# Antibody substitutions around a phenylalanine of a DUF2249 domain-containing protein

A helical phenylalanine, set among prolines and flanked by an arginine and a cluster of glutamates, marked the binding site on the target, a DUF2249 domain-containing protein from Alphaproteobacteria. All structures and outcomes below were computed, and none was confirmed by experiment.

Target sequence: MSSEVPGSSWQDADGLHVDTRGLHPPDPMVAILWHIGRPGQFGPITAYFDRNPIFLLPELEELGWRYEYAMCEPDGVRLILRAAT

Starting antibody Fv: VH: EVQLVESGGGLVQPGGSLRLSCAASGFTLSWFSTNWVRQAPGKGLEWVGEIKHKFRGGTTHYAESVKGRFTISRDDSKNSLYLQMNSLKTEDTAVYYCARDDRLNLDPDEGYEGFGPWGQGTTVTVSS VL: DIVMTQTPLSLSVTPGQPASISCKSSQSLVNKFGITGLNWVLQKPGQSPQRLIYEASYRVSGVPDRFSGSGSGTDFTLKISRVEAEDVGVYYCMQDFGLPTFGQGTKLEIK

Computed backbone of the complex, before any changes:
Amino acid sequence: MSSEVPGSSWQDADGLHVDTRGLHPPDPMVAILWHIGRPGQFGPITAYFDRNPIFLLPELEELGWRYEYAMCEPDGVRLILRAAT
Amino acid sequence: EVQLVESGGGLVQPGGSLRLSCAASGFTLSWFSTNWVRQAPGKGLEWVGEIKHKFRGGTTHYAESVKGRFTISRDDSKNSLYLQMNSLKTEDTAVYYCARDDRLNLDPDEGYEGFGPWGQGTTVTVSS
Amino acid sequence: DIVMTQTPLSLSVTPGQPASISCKSSQSLVNKFGITGLNWVLQKPGQSPQRLIYEASYRVSGVPDRFSGSGSGTDFTLKISRVEAEDVGVYYCMQDFGLPTFGQGTKLEIK
């Protein structure tokens, strides 16, 4: 079903969660881009990374998505992603 | 292991057409943006155009010198990139390379390869 | 189009000596996210181009540490601390901040 997309995901009251920790390039980027490209997906998406995903930020802007940091620490970064209105 | 191989070059008259191929192996081509770059005899490198990865819809962009005459496409089932060249001019004579854009890592410290790898090139000669 | 200007266009170096190549862009290559779209590419005689430096200063895997890149904004430099015979070829800077463009190339020869 979702086995072709890297990483793991789950749904809860806060929306979709996409965990990319432990993955190697290009898989963390592919996982996020795959989810935000799905029809009907507008966020919020909580995305989990091992590092600050600075190369993702211009991709989000080009695709019309906003982001905010929920956590930015040396051992982990968490972004909240939402489609722009 | 990761390779790009161009083919389809040859001799063609001005006004003619030619289709170049770039076969990828060792990676999924559609996950990456890919570029065509050319080099006229004795000259430097000139960017020709790009096709974005599938998550950006595979959109294409071209250098002004080839816009309207060249078309880039990708066939995911064959893991291959194409350059359709129409209305060829003598100034299109060059070695044509395909090159992968590796900007799908999270940051530069993550072992990111940059612009490349490059294929070995295929030669196009436009001459009467 | 972003114009990339390299100097010098030709460089002749005694083996073991340093070499330095300058690349200037017609506009800043640093985007609002702090990403610098400047790369260095080497084409050895009779070969296809090969990657050297990305993000202005990061070496591609397998590139010897005698190669270093520096610079920001519009002014960039590639240095080779000790030139070896295998370093001969043409060095190009290239920007991917916008639609990619290349510098004219700098031919490195052994004196």

Heavy- and light-chain residues carry the prefixes H: and L:, target residues carry none, and numbering is sequential along each chain. Initially, CDR-H3 lay against Phe55 and Arg51, CDR-H1 covered Pro26, CDR-H2 reached Trp34 and Glu59, and CDR-L1 met Pro58 and Glu61. Each round modified the template, meaning the best design so far.

## Round 1: H:R103G and H:D107N

With H:R103G and H:D107N in place, predicted binding was weaker than the template's. H:Gly103 lacked the side chain that had rested on Phe55. H:Asn107 exchanged a salt bridge with Arg51 for a hydrogen bond to the Asn52 backbone, while H:Leu106 and H:Glu110 stopped packing against Arg51. Either substitution could have been responsible.

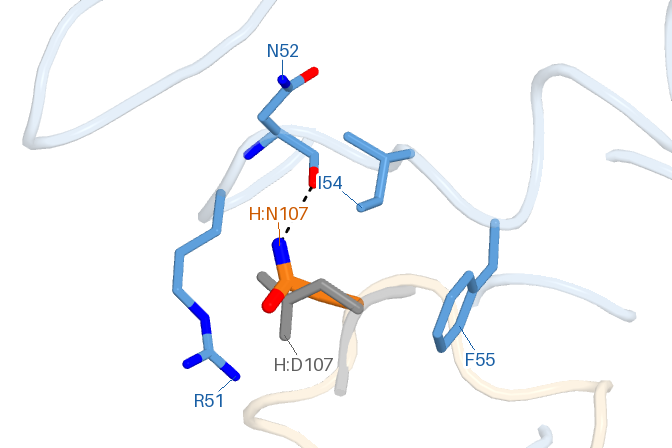
H:D107N is shown near Arg51, Asn52, Ile54 and Phe55, with the old side chain gray, the new one orange and target residues blue. These views use one predicted model apiece and draw its polar contacts as dashes; some don't hold up in repeat predictions, and the text doesn't count them.

## Round 2: H:F55Y and H:L106F

The H:F55Y, H:L106F mutant was classified computationally as affinity-reducing. H:Tyr55 retained the contacts with Val30, Leu33 and Trp34. H:Phe106 stayed among Pro28, Phe49 and Pro53 but lost Arg51, as did H:Asp107, suggesting that the larger ring disturbed the adjoining loop.

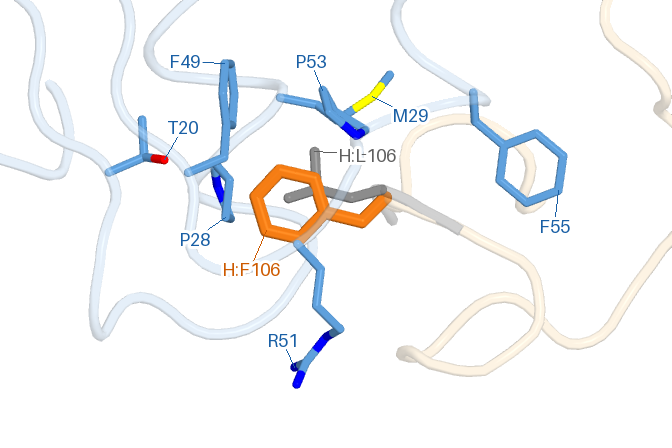
H:L106F is shown among Pro28, Phe49, Arg51 and Pro53.

## Round 3: H:F55M, H:D107Y and H:E110F

Given H:F55M, H:D107Y and H:E110F, the variant was expected to bind less well than the template. H:Met55 kept Leu33 but left Val30 and Trp34 for Gly37 and Leu63. The new CDR-H3 rings lay against Arg51, but probably could not make up for the salt bridges they replaced.

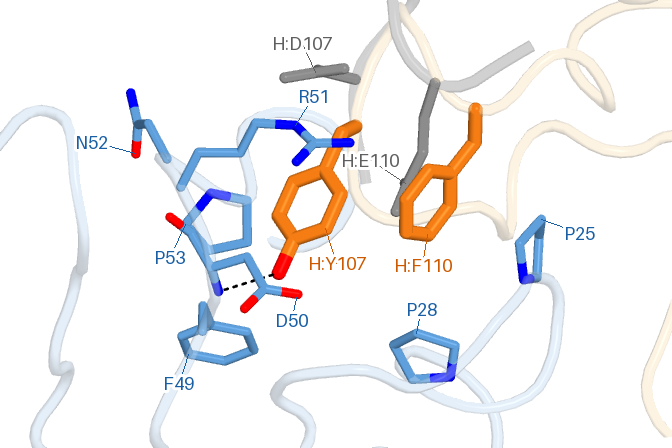
H:D107Y and H:E110F are shown with Pro25, Arg51, Asn52 and Pro53.

## Round 4: H:F55W, H:Y112M and L:I35V

With H:F55W, H:Y112M and L:I35V in place, the modelled target was engaged about as well as by the template, which was retained. H:Trp55 covered the same hydrophobic patch as phenylalanine. H:Met112 moved from Phe55 to Pro25 and Pro26, and the shorter L:Val35 no longer reached Pro58.

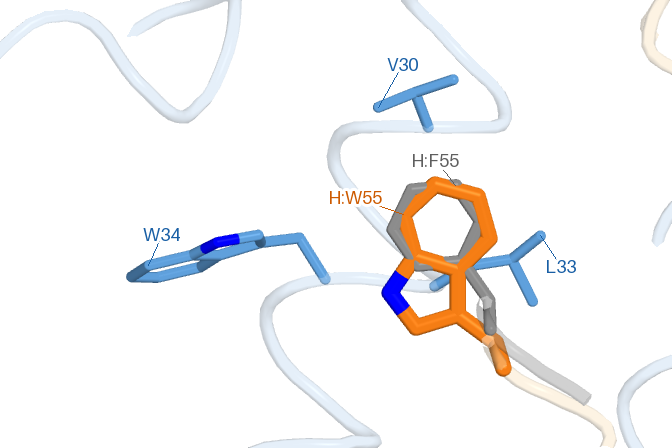
H:F55W is shown beside Val30, Leu33 and Trp34.

## Round 5: H:R56E and H:E110V

The H:R56E, H:E110V mutant was predicted to be strongly affinity-reducing. The complex could not be modelled reliably, leaving its contacts unknown. The original residues had formed salt bridges with Glu59 and Arg51, respectively; valine could form none, and glutamate would plausibly be repelled by Glu59 and Glu62.

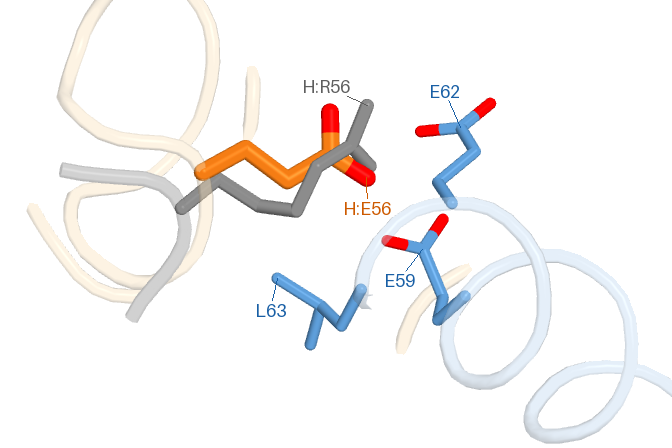
H:R56E is shown with Glu59, Glu62 and Leu63.

## Round 6: H:R56G and L:F33Y

Given H:R56G and L:F33Y, binding was expected to fall short of the template's. H:Gly56 gave up the Glu59 salt bridge and Glu62 packing, only grazing Leu63. L:Tyr33 kept Leu57 and Pro58 and hydrogen-bonded to Glu61. The lost charge was a plausible cause but was not tested alone.

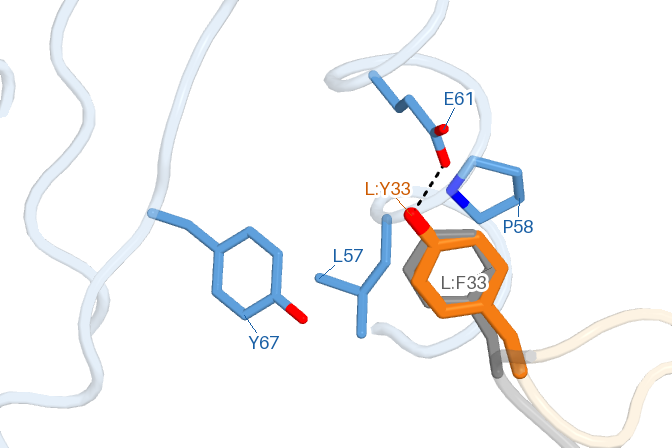
L:F33Y is shown with Leu57, Pro58, Glu61 and Tyr67.

## Round 7: H:N105K and H:Y112D

With H:N105K and H:Y112D in place, predicted engagement improved, and the variant became the template. H:Lys105 lay against Pro25 and Phe55, as asparagine had. H:Asp112 lost the tyrosine's contact with Phe55 and found no lasting partner. These contacts did not explain the gain.

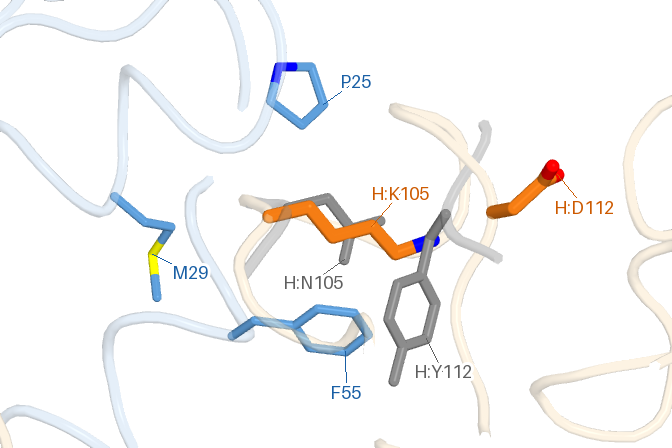
H:N105K and H:Y112D are shown near Pro25, Met29 and Phe55.

## Round 8: H:R56K, H:D107Q and H:G111N

The H:R56K, H:D107Q, H:G111N mutant was classified computationally as affinity-enhancing and was carried forward. H:Lys56 formed salt bridges with Glu62 as well as Glu59, and H:Asn111 reached Pro25. H:Gln107 hydrogen-bonded to the Asn52 backbone, while H:Asp109 and H:Glu110 took over charge pairing with Arg51. That compensation may have allowed a neutral amide at this position to fare better than in round 1.

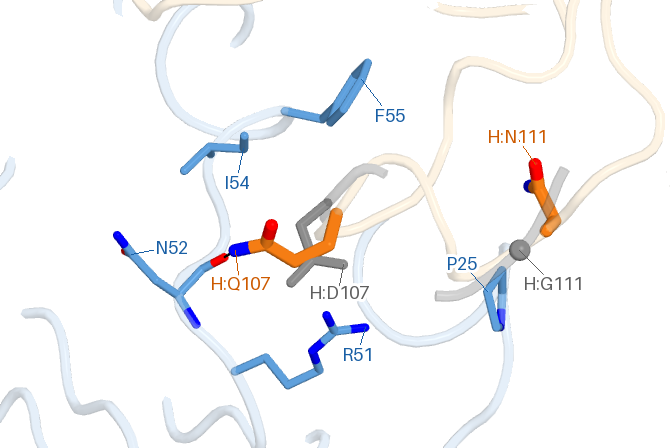
H:D107Q and H:G111N are shown with Pro25, Arg51 and Asn52.

## Round 9: H:K56R, H:K105A and H:L106R

Given H:K56R, H:K105A and H:L106R, the variant was expected to bind far more weakly than the template. H:Arg56 preserved the salt bridges, but H:Ala105 lost Phe55. H:Arg106 touched Phe55 yet abandoned the pocket of Pro28, Met29, Phe49 and Pro53, along with the backbone hydrogen bonds to Ile54 and Phe55. This nonpolar pocket probably could not accommodate a charge.

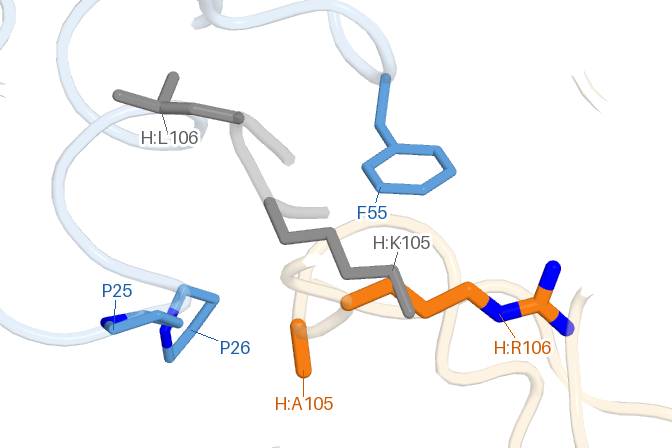
H:L106R and H:K105A are shown with Pro25, Pro26 and Phe55, the old binder overlaid on the new pose.

## Round 10: H:E110G and L:F97Y

With H:E110G and L:F97Y in place, predicted engagement was far worse than the template's. H:Gly110 lost the Pro25 packing and Arg51 salt bridge, whereas the CDR-L3 residue had no persistent target contact before or after. Removal of the glutamate therefore seemed the likelier cause.

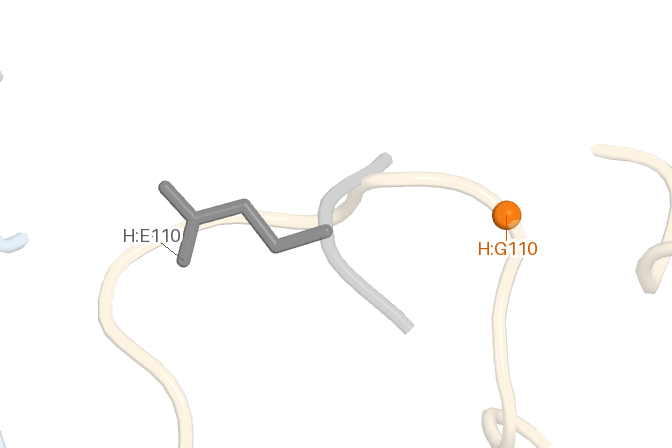
H:E110G is shown with the old binder overlaid on the new pose and no target residue near enough to draw.

## Round 11: H:H53S and H:D109E

The H:H53S, H:D109E mutant was predicted to be affinity-enhancing and became the template. H:His53 had only brushed Leu33 and Glu59, and H:Asp109 had paired with Arg51. Neither replacement contacted the target consistently, and H:Arg103 left Phe55, so the contacts offered no explanation.

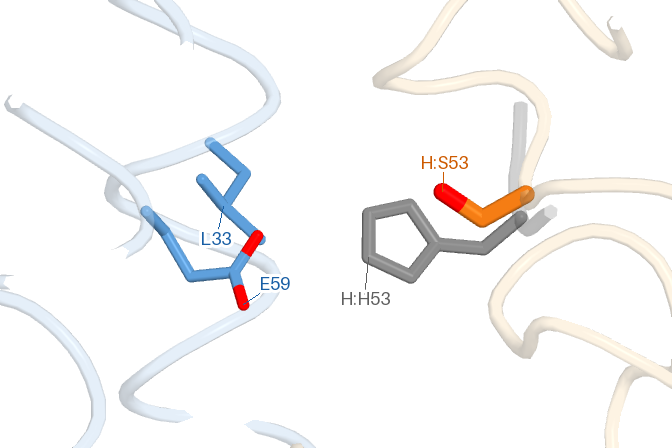
H:H53S is shown near Leu33 and Glu59.

## Round 12: H:L104G and L:F33Y

Given H:L104G and L:F33Y, binding was expected to fall far below the template's. H:Gly104 merely skimmed Pro26 and Met29, which leucine had covered. H:Trp31 also lost Pro26, and H:Glu110 its salt bridge, suggesting wider loosening. L:Tyr33 again replaced packing against Glu61 with a hydrogen bond and may have shared the cost.

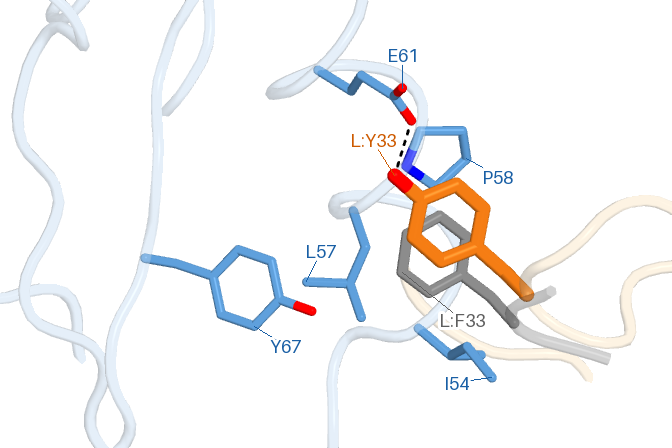
L:F33Y is shown beside Ile54, Leu57, Pro58 and Glu61.

## Round 13: H:K105L, L:F33R and L:I35N

With H:K105L, L:F33R and L:I35N in place, the modelled target was engaged less well than by the template. H:Leu105 kept Pro25 and Phe55. In CDR-L1, L:Arg33 retained only Pro58, L:Asn35 lost Ile54 and Phe55, and L:Lys32 lost its Glu61 salt bridge. Polar side chains appeared ill suited to this largely hydrophobic helical surface.

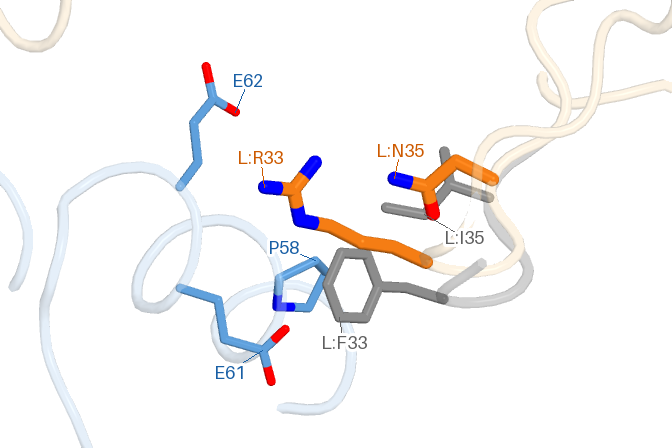
L:F33R and L:I35N are shown with Pro58, Glu61 and Glu62, the old binder overlaid on the new pose.

## Round 14: H:K54Y and H:P108E

The H:K54Y, H:P108E mutant was classified computationally as strongly affinity-reducing. Neither H:Lys54 nor H:Tyr54 made a stable target contact. H:Glu108 still lay against Phe55, but the H:Glu110 bridge to Arg51 disappeared. Proline's rigidity may have held CDR-H3 in a suitable shape.

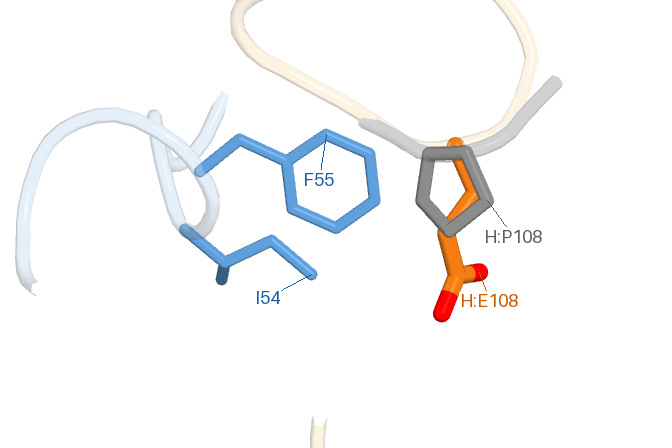
H:P108E is shown beside Ile54 and Phe55.

## Round 15: H:F55P and H:E110M

Given H:F55P and H:E110M, the variant was expected to bind much less well than the template. H:Pro55 kept Leu33 but lost Val30 and Trp34, while H:Met110 lost Pro25 and Arg51. Reduced hydrophobic coverage and the missing salt bridge could each have contributed.

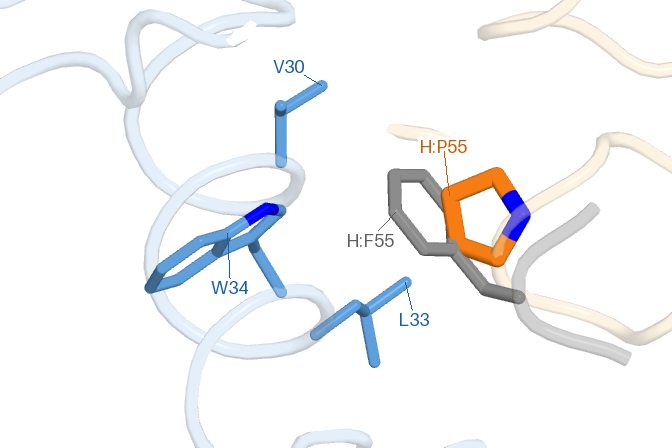
H:F55P is shown with Val30, Leu33 and Trp34.

## Round 16: H:S30H and L:N31S

With H:S30H and L:N31S in place, predicted engagement roughly matched that of the template, which was kept. Both positions appeared peripheral: H:His30, like serine, had no regular target partner, and L:Ser31 lost only a glancing contact with Pro58.

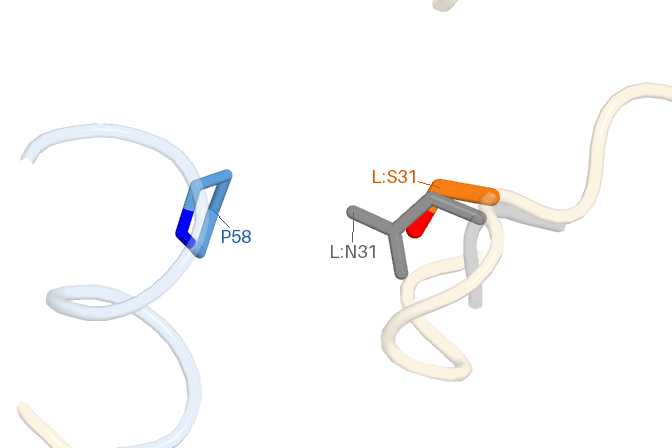
L:N31S is shown near Pro58.

## Round 17: H:S30K and L:E55Y

The H:S30K, L:E55Y mutant was predicted to be strongly affinity-reducing. H:Lys30 gained a salt bridge with Glu4, outside the main site, and L:Tyr55 in CDR-L2 met Phe55 as glutamate had. However, H:Trp31 lost Pro26 and L:Ile35 lost Ile54. These shifts hinted at poorer seating without clearly explaining so large a decline.

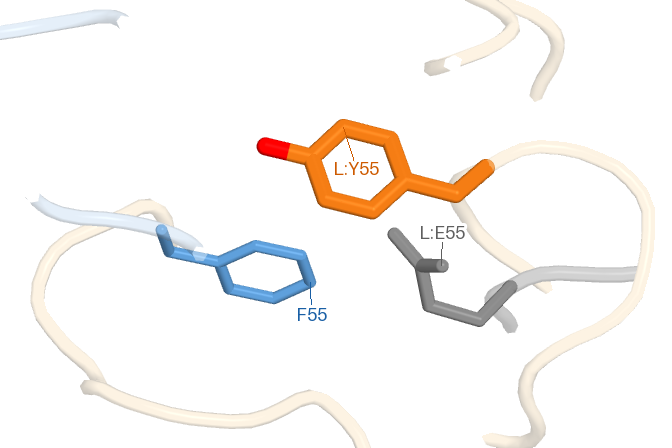
L:E55Y is shown beside target Phe55.

## The final design

The round 11 variant was the best overall, with far better predicted binding than the starting antibody and a confidently modelled interface. It carried H:H53S, H:R56K, H:N105K, H:D107Q, H:D109E, H:G111N and H:Y112D, with an unchanged light chain.

Final sequence: VH: EVQLVESGGGLVQPGGSLRLSCAASGFTLSWFSTNWVRQAPGKGLEWVGEIKSKFKGGTTHYAESVKGRFTISRDDSKNSLYLQMNSLKTEDTAVYYCARDDRLKLQPEENDEGFGPWGQGTTVTVSS VL: DIVMTQTPLSLSVTPGQPASISCKSSQSLVNKFGITGLNWVLQKPGQSPQRLIYEASYRVSGVPDRFSGSGSGTDFTLKISRVEAEDVGVYYCMQDFGLPTFGQGTKLEIK

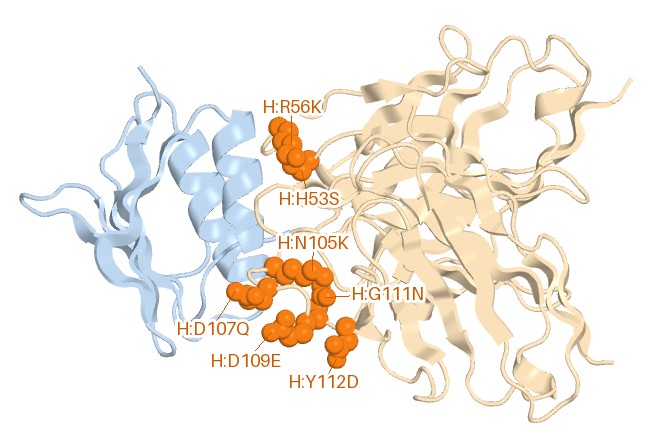
The final complex is shown with the target pale blue, the binder pale orange and the substituted side chains as orange spheres.

## What the predictions favored

Because substitutions always came in groups, preferences at single positions remained inferences. The predictions favored a hydrophobic center, with H:Leu106 in the pocket beside Phe49 and its backbone bonded to Ile54 and Phe55. Around it, H:Trp31, H:Phe32 and H:Leu104 covered Pro26, while H:Lys105 and H:Pro108 met Phe55. H:Phe55, where tryptophan appeared tolerated, covered Val30, Leu33 and Trp34, and L:Phe33 and L:Ile35 supplied nonpolar packing around Pro58.

At the edges, the predictions favored complementary polar groups: a cation such as H:Lys56 facing Glu59 and Glu62, L:Lys32 facing Glu61, the acidic H:Glu110 facing Arg51, and H:Gln107 bonding to the Asn52 backbone. They disfavored variants that removed the charge from H:56 or H:110, put arginine or phenylalanine at H:106, stripped H:104 of its side chain, replaced H:Pro108 with glutamate, or made the CDR-L1 packing residues more polar.